# Reshaping a nanobody against an acyl-CoA thioesterase

Target, an acyl-CoA thioesterase from Sphingomonadales: MTPFERKITATQDDIDELGHVNNAVWVRWIQDMATAHWTAVADPDHVDAYVWVVTRHEIDYLRAVLPGETVTGHTWVGEAPKGARFDRHVEFVGEDGKPRVRAKTTWAIIDKASGRPIRVPPDVAAPFLK

Starting nanobody: QVQLQESGGGLVQPGGSLRLSCAASGFTINKYAMYWVRQAPEKGLEWVSTILAGRGIPYYKDSVKGRFTVSRDNAKNTLYLQMNSLKPEDAAQYYCAREVPGYNRDDDYAYRGQGTQVTVSS

The site spans strands and loops. The binder's CDR2 lies across target His74, Trp76 and Val93, while CDR3 meets target Tyr61 to Ala64. Several binder segments touch the target loop from Asp96 to Pro99. Numbering is sequential along each chain, without an antibody scheme.

None of these binders has been made or assayed, so structures and binding effects alike are predictions. Each design modifies the template, the best sequence so far.

## Y59H

What happens when histidine replaces tyrosine in CDR2?

Prediction: Y59H increases predicted affinity and becomes the template. Both rings rest against target Thr72, His74 and Val93 and hydrogen-bond to His74. The smaller ring may fit more comfortably, but the unchanged contacts do not explain the gain.

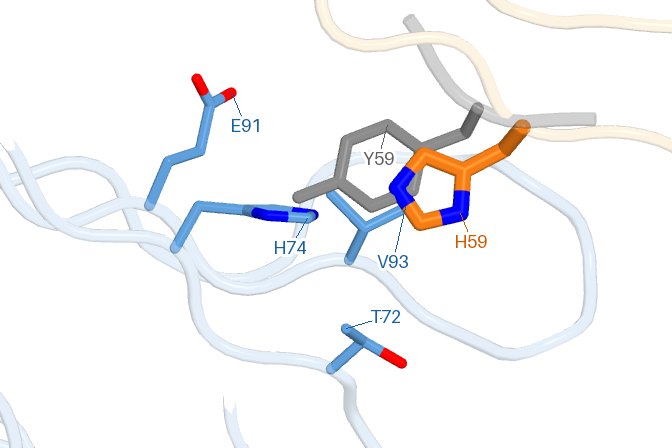
Y59H, with the old side chain gray, the new one orange, and target Thr72, His74 and Val93 blue. Throughout, dashed lines are the polar contacts of just the one model drawn; the discussion ignores those that don't recur across predictions.

## R55M + G102E

How do methionine in CDR2 and glutamate in CDR3 fare together?

Prediction: Predicted affinity increases, and R55M + G102E is carried forward. Binder Arg55 touches only target Trp76, whereas Met55 also reaches Met1 and Pro3, a nonpolar patch that plausibly suits an uncharged, flexible chain. Binder residue 102 only grazes target Leu62 either way, and CDR3 loses some contact with target Tyr61 and Arg63. Neither replacement can be credited alone.

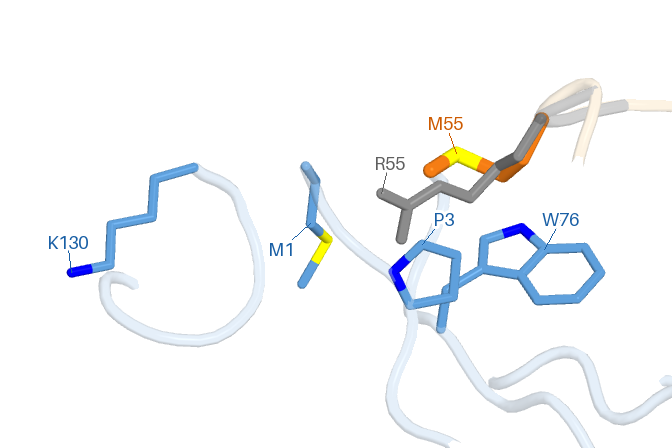
R55M beside target Met1, Pro3 and Trp76.

## M55F + D108W

What do aromatic rings do at these binder positions?

Prediction: M55F + D108W sharply decreases predicted affinity, so the template stays. Binder Phe55 keeps methionine's partners. Binder Trp108 lies against target Arg63 and Lys98 without aspartate's salt bridges to them. Added bulk at either position could be responsible.

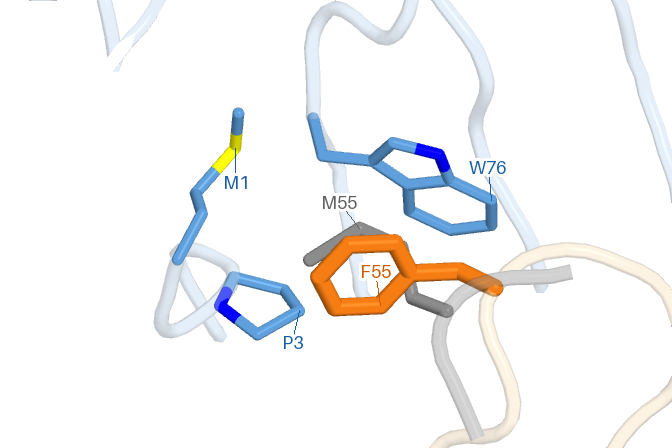
M55F with target Met1, Pro3 and Trp76.

## A53P

Does a proline in CDR2 matter?

Prediction: A53P leaves predicted affinity about the same and is not kept. Alanine has no stable target partner, while proline touches target Glu91 and Arg102. Extra contact need not mean tighter predicted binding.

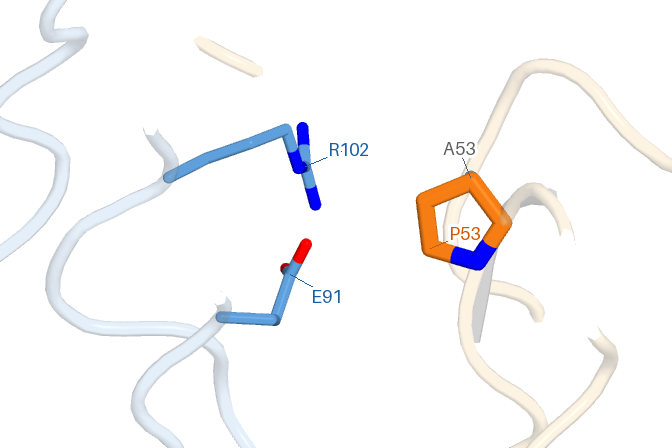
A53P near target Glu91 and Arg102.

## Y35V + L52H

What follows from a smaller residue in CDR1 and a more polar one in CDR2?

Prediction: Predicted affinity decreases greatly, and Y35V + L52H is dropped. In the template, binder Tyr35 leans on target Lys98 and Pro99, and binder Leu52 on target Glu91 and Val93. The new design cannot be placed reliably, so lost packing at either position is only a possible cause.

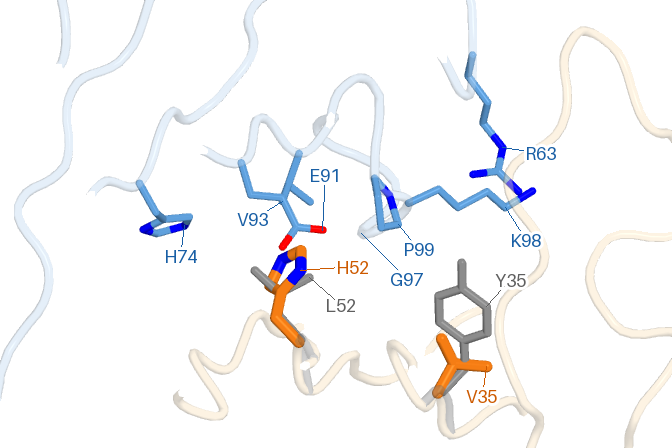
Y35V + L52H laid onto the template's pose, with target Glu91, Val93, Lys98 and Pro99.

## Y35F

What does the hydroxyl of binder Tyr35 contribute?

Prediction: With Y35F, predicted affinity is essentially unchanged, and the template keeps tyrosine. Phenylalanine preserves the packing against target Lys98 and Pro99, suggesting that the ring does the work.

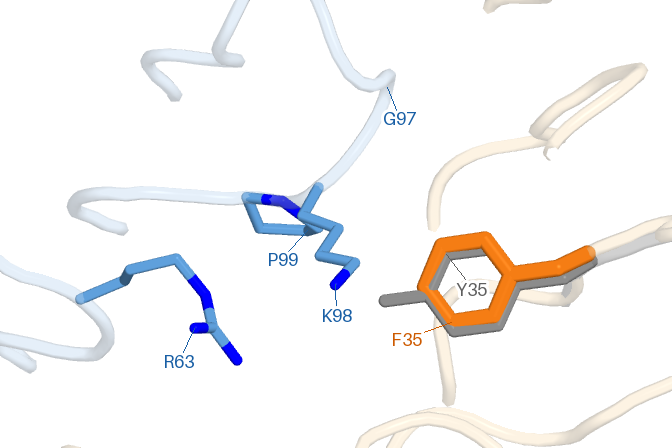
Y35F beside target Lys98 and Pro99.

## H59L

How does leucine compare with binder His59?

Prediction: H59L decreases predicted affinity and is set aside. Leucine still meets target Val93 but loses Thr72 and His74. Its hydrocarbon side chain cannot form the hydrogen bond to His74, which probably contributes to the decline.

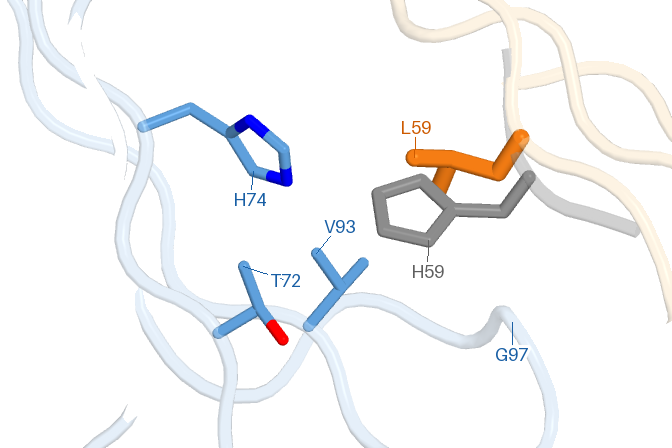
H59L with target Thr72, His74 and Val93.

## Y103W

What does a larger ring do in CDR3?

Prediction: Predicted affinity holds about level with Y103W, which is not adopted. Binder Tyr103 contacts target Leu62 and Arg63, whereas tryptophan finds no lasting partner. Binder Met55 also loses target Met1, and binder His59 its packing against target His74. The contacts do not explain why this costs so little.

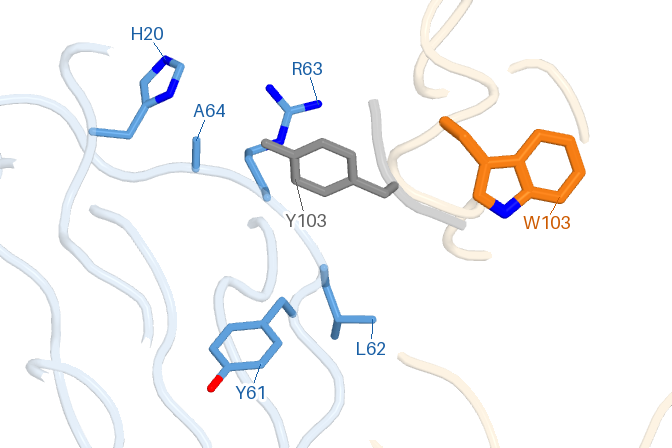
Y103W near target Tyr61, Leu62 and Arg63.

## H59W

How does tryptophan fare in place of binder His59?

Prediction: H59W brings a large decrease in predicted affinity, so histidine stays. Tryptophan touches target Thr72 and His74 but loses Val93 and the hydrogen bond. Its larger ring may hold its NH in an unsuitable position for bonding.

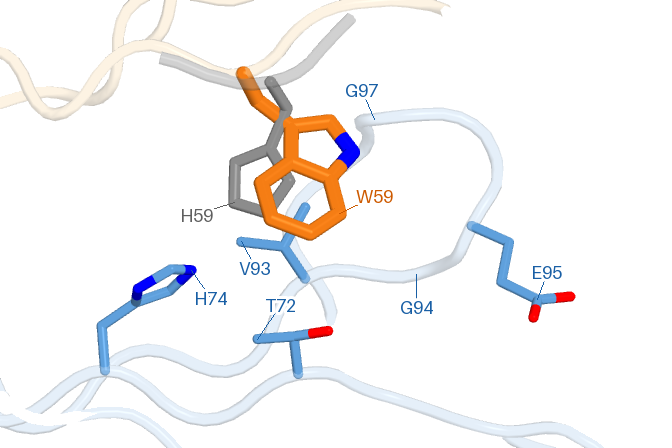
H59W among target Thr72, His74 and Val93.

## R105A + D108P

What happens when two charged CDR3 residues become nonpolar?

Prediction: R105A + D108P increases predicted affinity, giving a new template. Binder Arg105 has no persistent contact in the old template, whereas the backbone of Ala105 hydrogen-bonds to target Arg63. Binder Pro108 stays against target Lys98 but gives up aspartate's salt bridges.

Elsewhere, binder Tyr103 regains target Tyr61, while binder His59 and Tyr109 stop packing against target His74 and Lys98, respectively. Proline may steady a useful loop shape, although the replacements' effects cannot be separated.

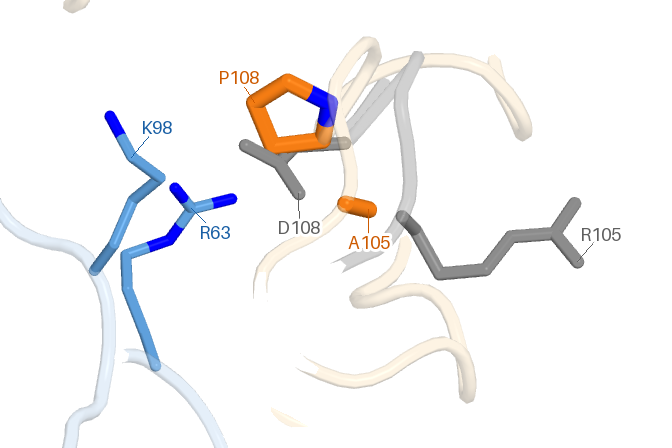
R105A + D108P beside target Arg63 and Lys98.

## H59F

What if the ring at binder position 59 is all carbon?

Prediction: Predicted affinity decreases steeply, and H59F is discarded. Phenylalanine contacts target His74 and Val93 but loses Thr72 and the hydrogen bond. As with leucine and tryptophan, packing apparently cannot substitute for that polar link.

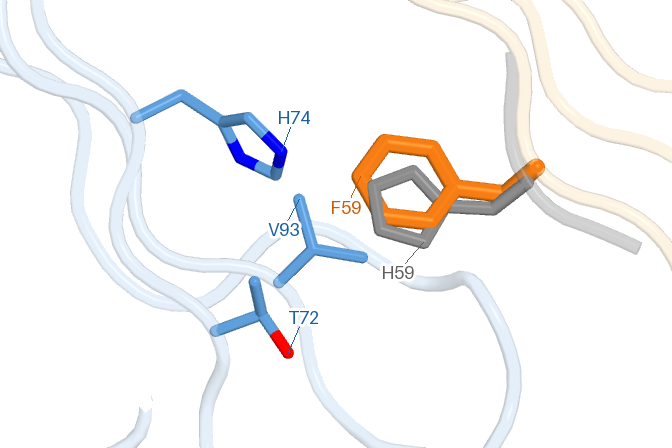
H59F with target Thr72, His74 and Val93.

## E102G + A105S

How does CDR3 respond to glycine and serine here?

Prediction: E102G + A105S makes little difference to predicted affinity, and the template stands. Binder residue 102 still only brushes target Leu62, and binder Ser105 keeps the backbone bond to target Arg63. Binder Asn104 gains packing against that arginine, while binder Met55 loses target Met1. Neither replaced side chain appears critical.

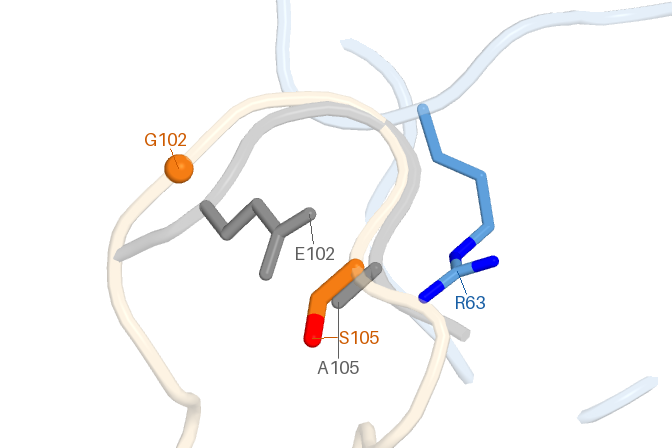
E102G + A105S near target Arg63.

## T50Y + L52I

What comes of adding a ring and moving a branch in CDR2?

Prediction: T50Y + L52I greatly decreases predicted affinity and is not retained. In the template, binder Thr50 sits against target Gly97 and hydrogen-bonds to its backbone, while binder Leu52 meets target Glu91. Tyrosine may crowd that close approach, but without a dependable pose the cause remains open.

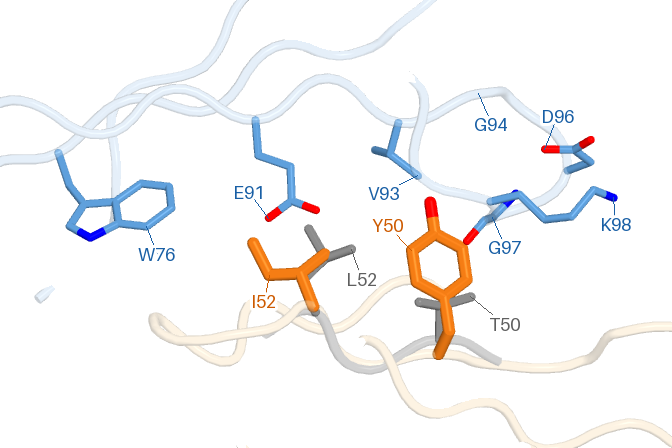
T50Y + L52I laid onto the template's pose, with target Glu91, Val93 and Gly97.

## M55R + P108D

What happens when these binder positions regain their starting residues?

Prediction: Predicted affinity decreases with M55R + P108D, so the template is unchanged. Binder Arg55 keeps target Trp76 and hydrogen-bonds to the Met1 backbone, but loses packing against Met1 and Pro3. Binder Asp108 restores the salt bridges to target Arg63 and Lys98, and binder Tyr109 again touches that lysine. These gains apparently do not repay the loss of methionine's packing, proline's rigidity or both.

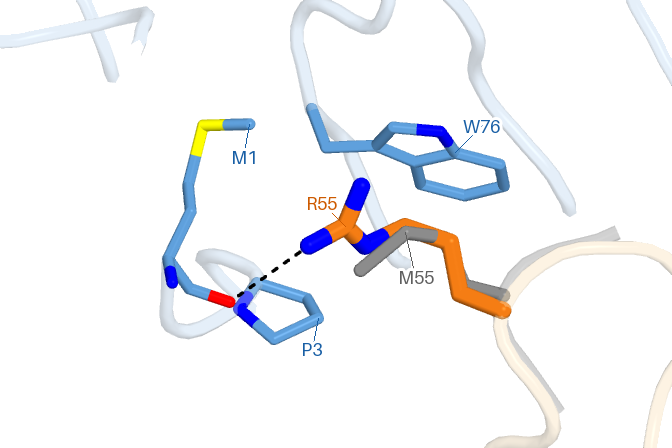
M55R beside target Met1, Pro3 and Trp76.

## I57Q + Y103V

How do glutamine in CDR2 and valine in CDR3 combine?

Prediction: A large decrease in predicted affinity rules out I57Q + Y103V. In the template, binder Ile57 covers target Pro3 and His74, and binder Tyr103 lies along target Tyr61 to Ala64. Either replacement could remove useful nonpolar surface, but the modelled placement is too uncertain to tell.

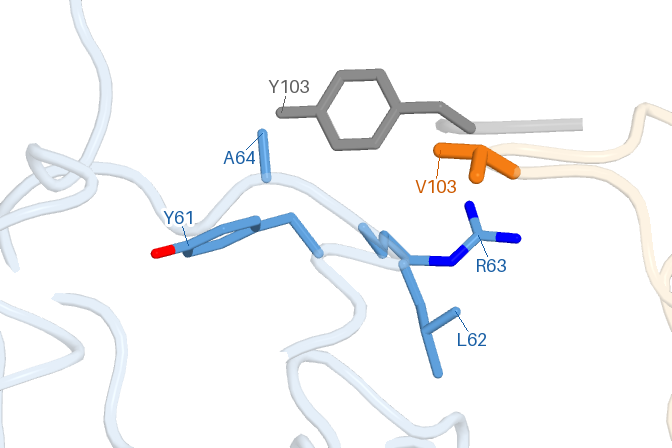
Y103V with target Tyr61, Leu62, Arg63 and Ala64.

## What this target wants

The best design carries R55M + Y59H + G102E + R105A + D108P. Its predicted affinity is far above that of the start, and its interface is modelled with confidence.

Final nanobody: QVQLQESGGGLVQPGGSLRLSCAASGFTINKYAMYWVRQAPEKGLEWVSTILAGMGIPHYKDSVKGRFTVSRDNAKNTLYLQMNSLKPEDAAQYYCAREVPEYNADDPYAYRGQGTQVTVSS

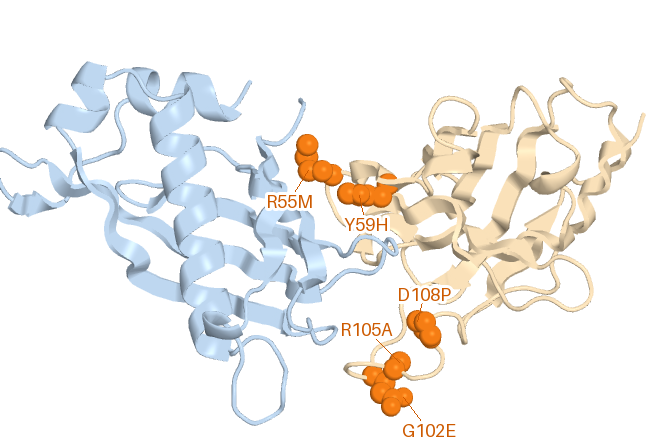
The final complex, with the target pale blue, the binder pale orange and side chains that differ from the start as orange spheres.

The predictions most clearly favor a hydrogen-bonding ring at binder position 59, facing target His74. Histidine leads tyrosine, while leucine and especially phenylalanine and tryptophan are best avoided. At binder positions 35 and 103, aromatic exchanges are tolerated: phenylalanine at the first and tryptophan at the second.

Other preferences rest on paired replacements and are less certain. In CDR2, the predictions favor flexible, nonpolar Met55 against target Met1, Pro3 and Trp76, aliphatic binder Leu52 and Ile57, and small binder Thr50 bonding to target Gly97. In CDR3, they favor a small residue at 105 with Pro108, even at the expense of salt bridges. Binder Trp47, Glu99 and Asn104 also hold the modelled interface, through packing, a salt bridge and hydrogen bonds respectively, but are never varied.

The combinations to avoid in the binder are bulky rings at 55 and 108, tyrosine at 50 with isoleucine at 52, and valine at 35 or 103 paired with a polar residue at 52 or 57, respectively.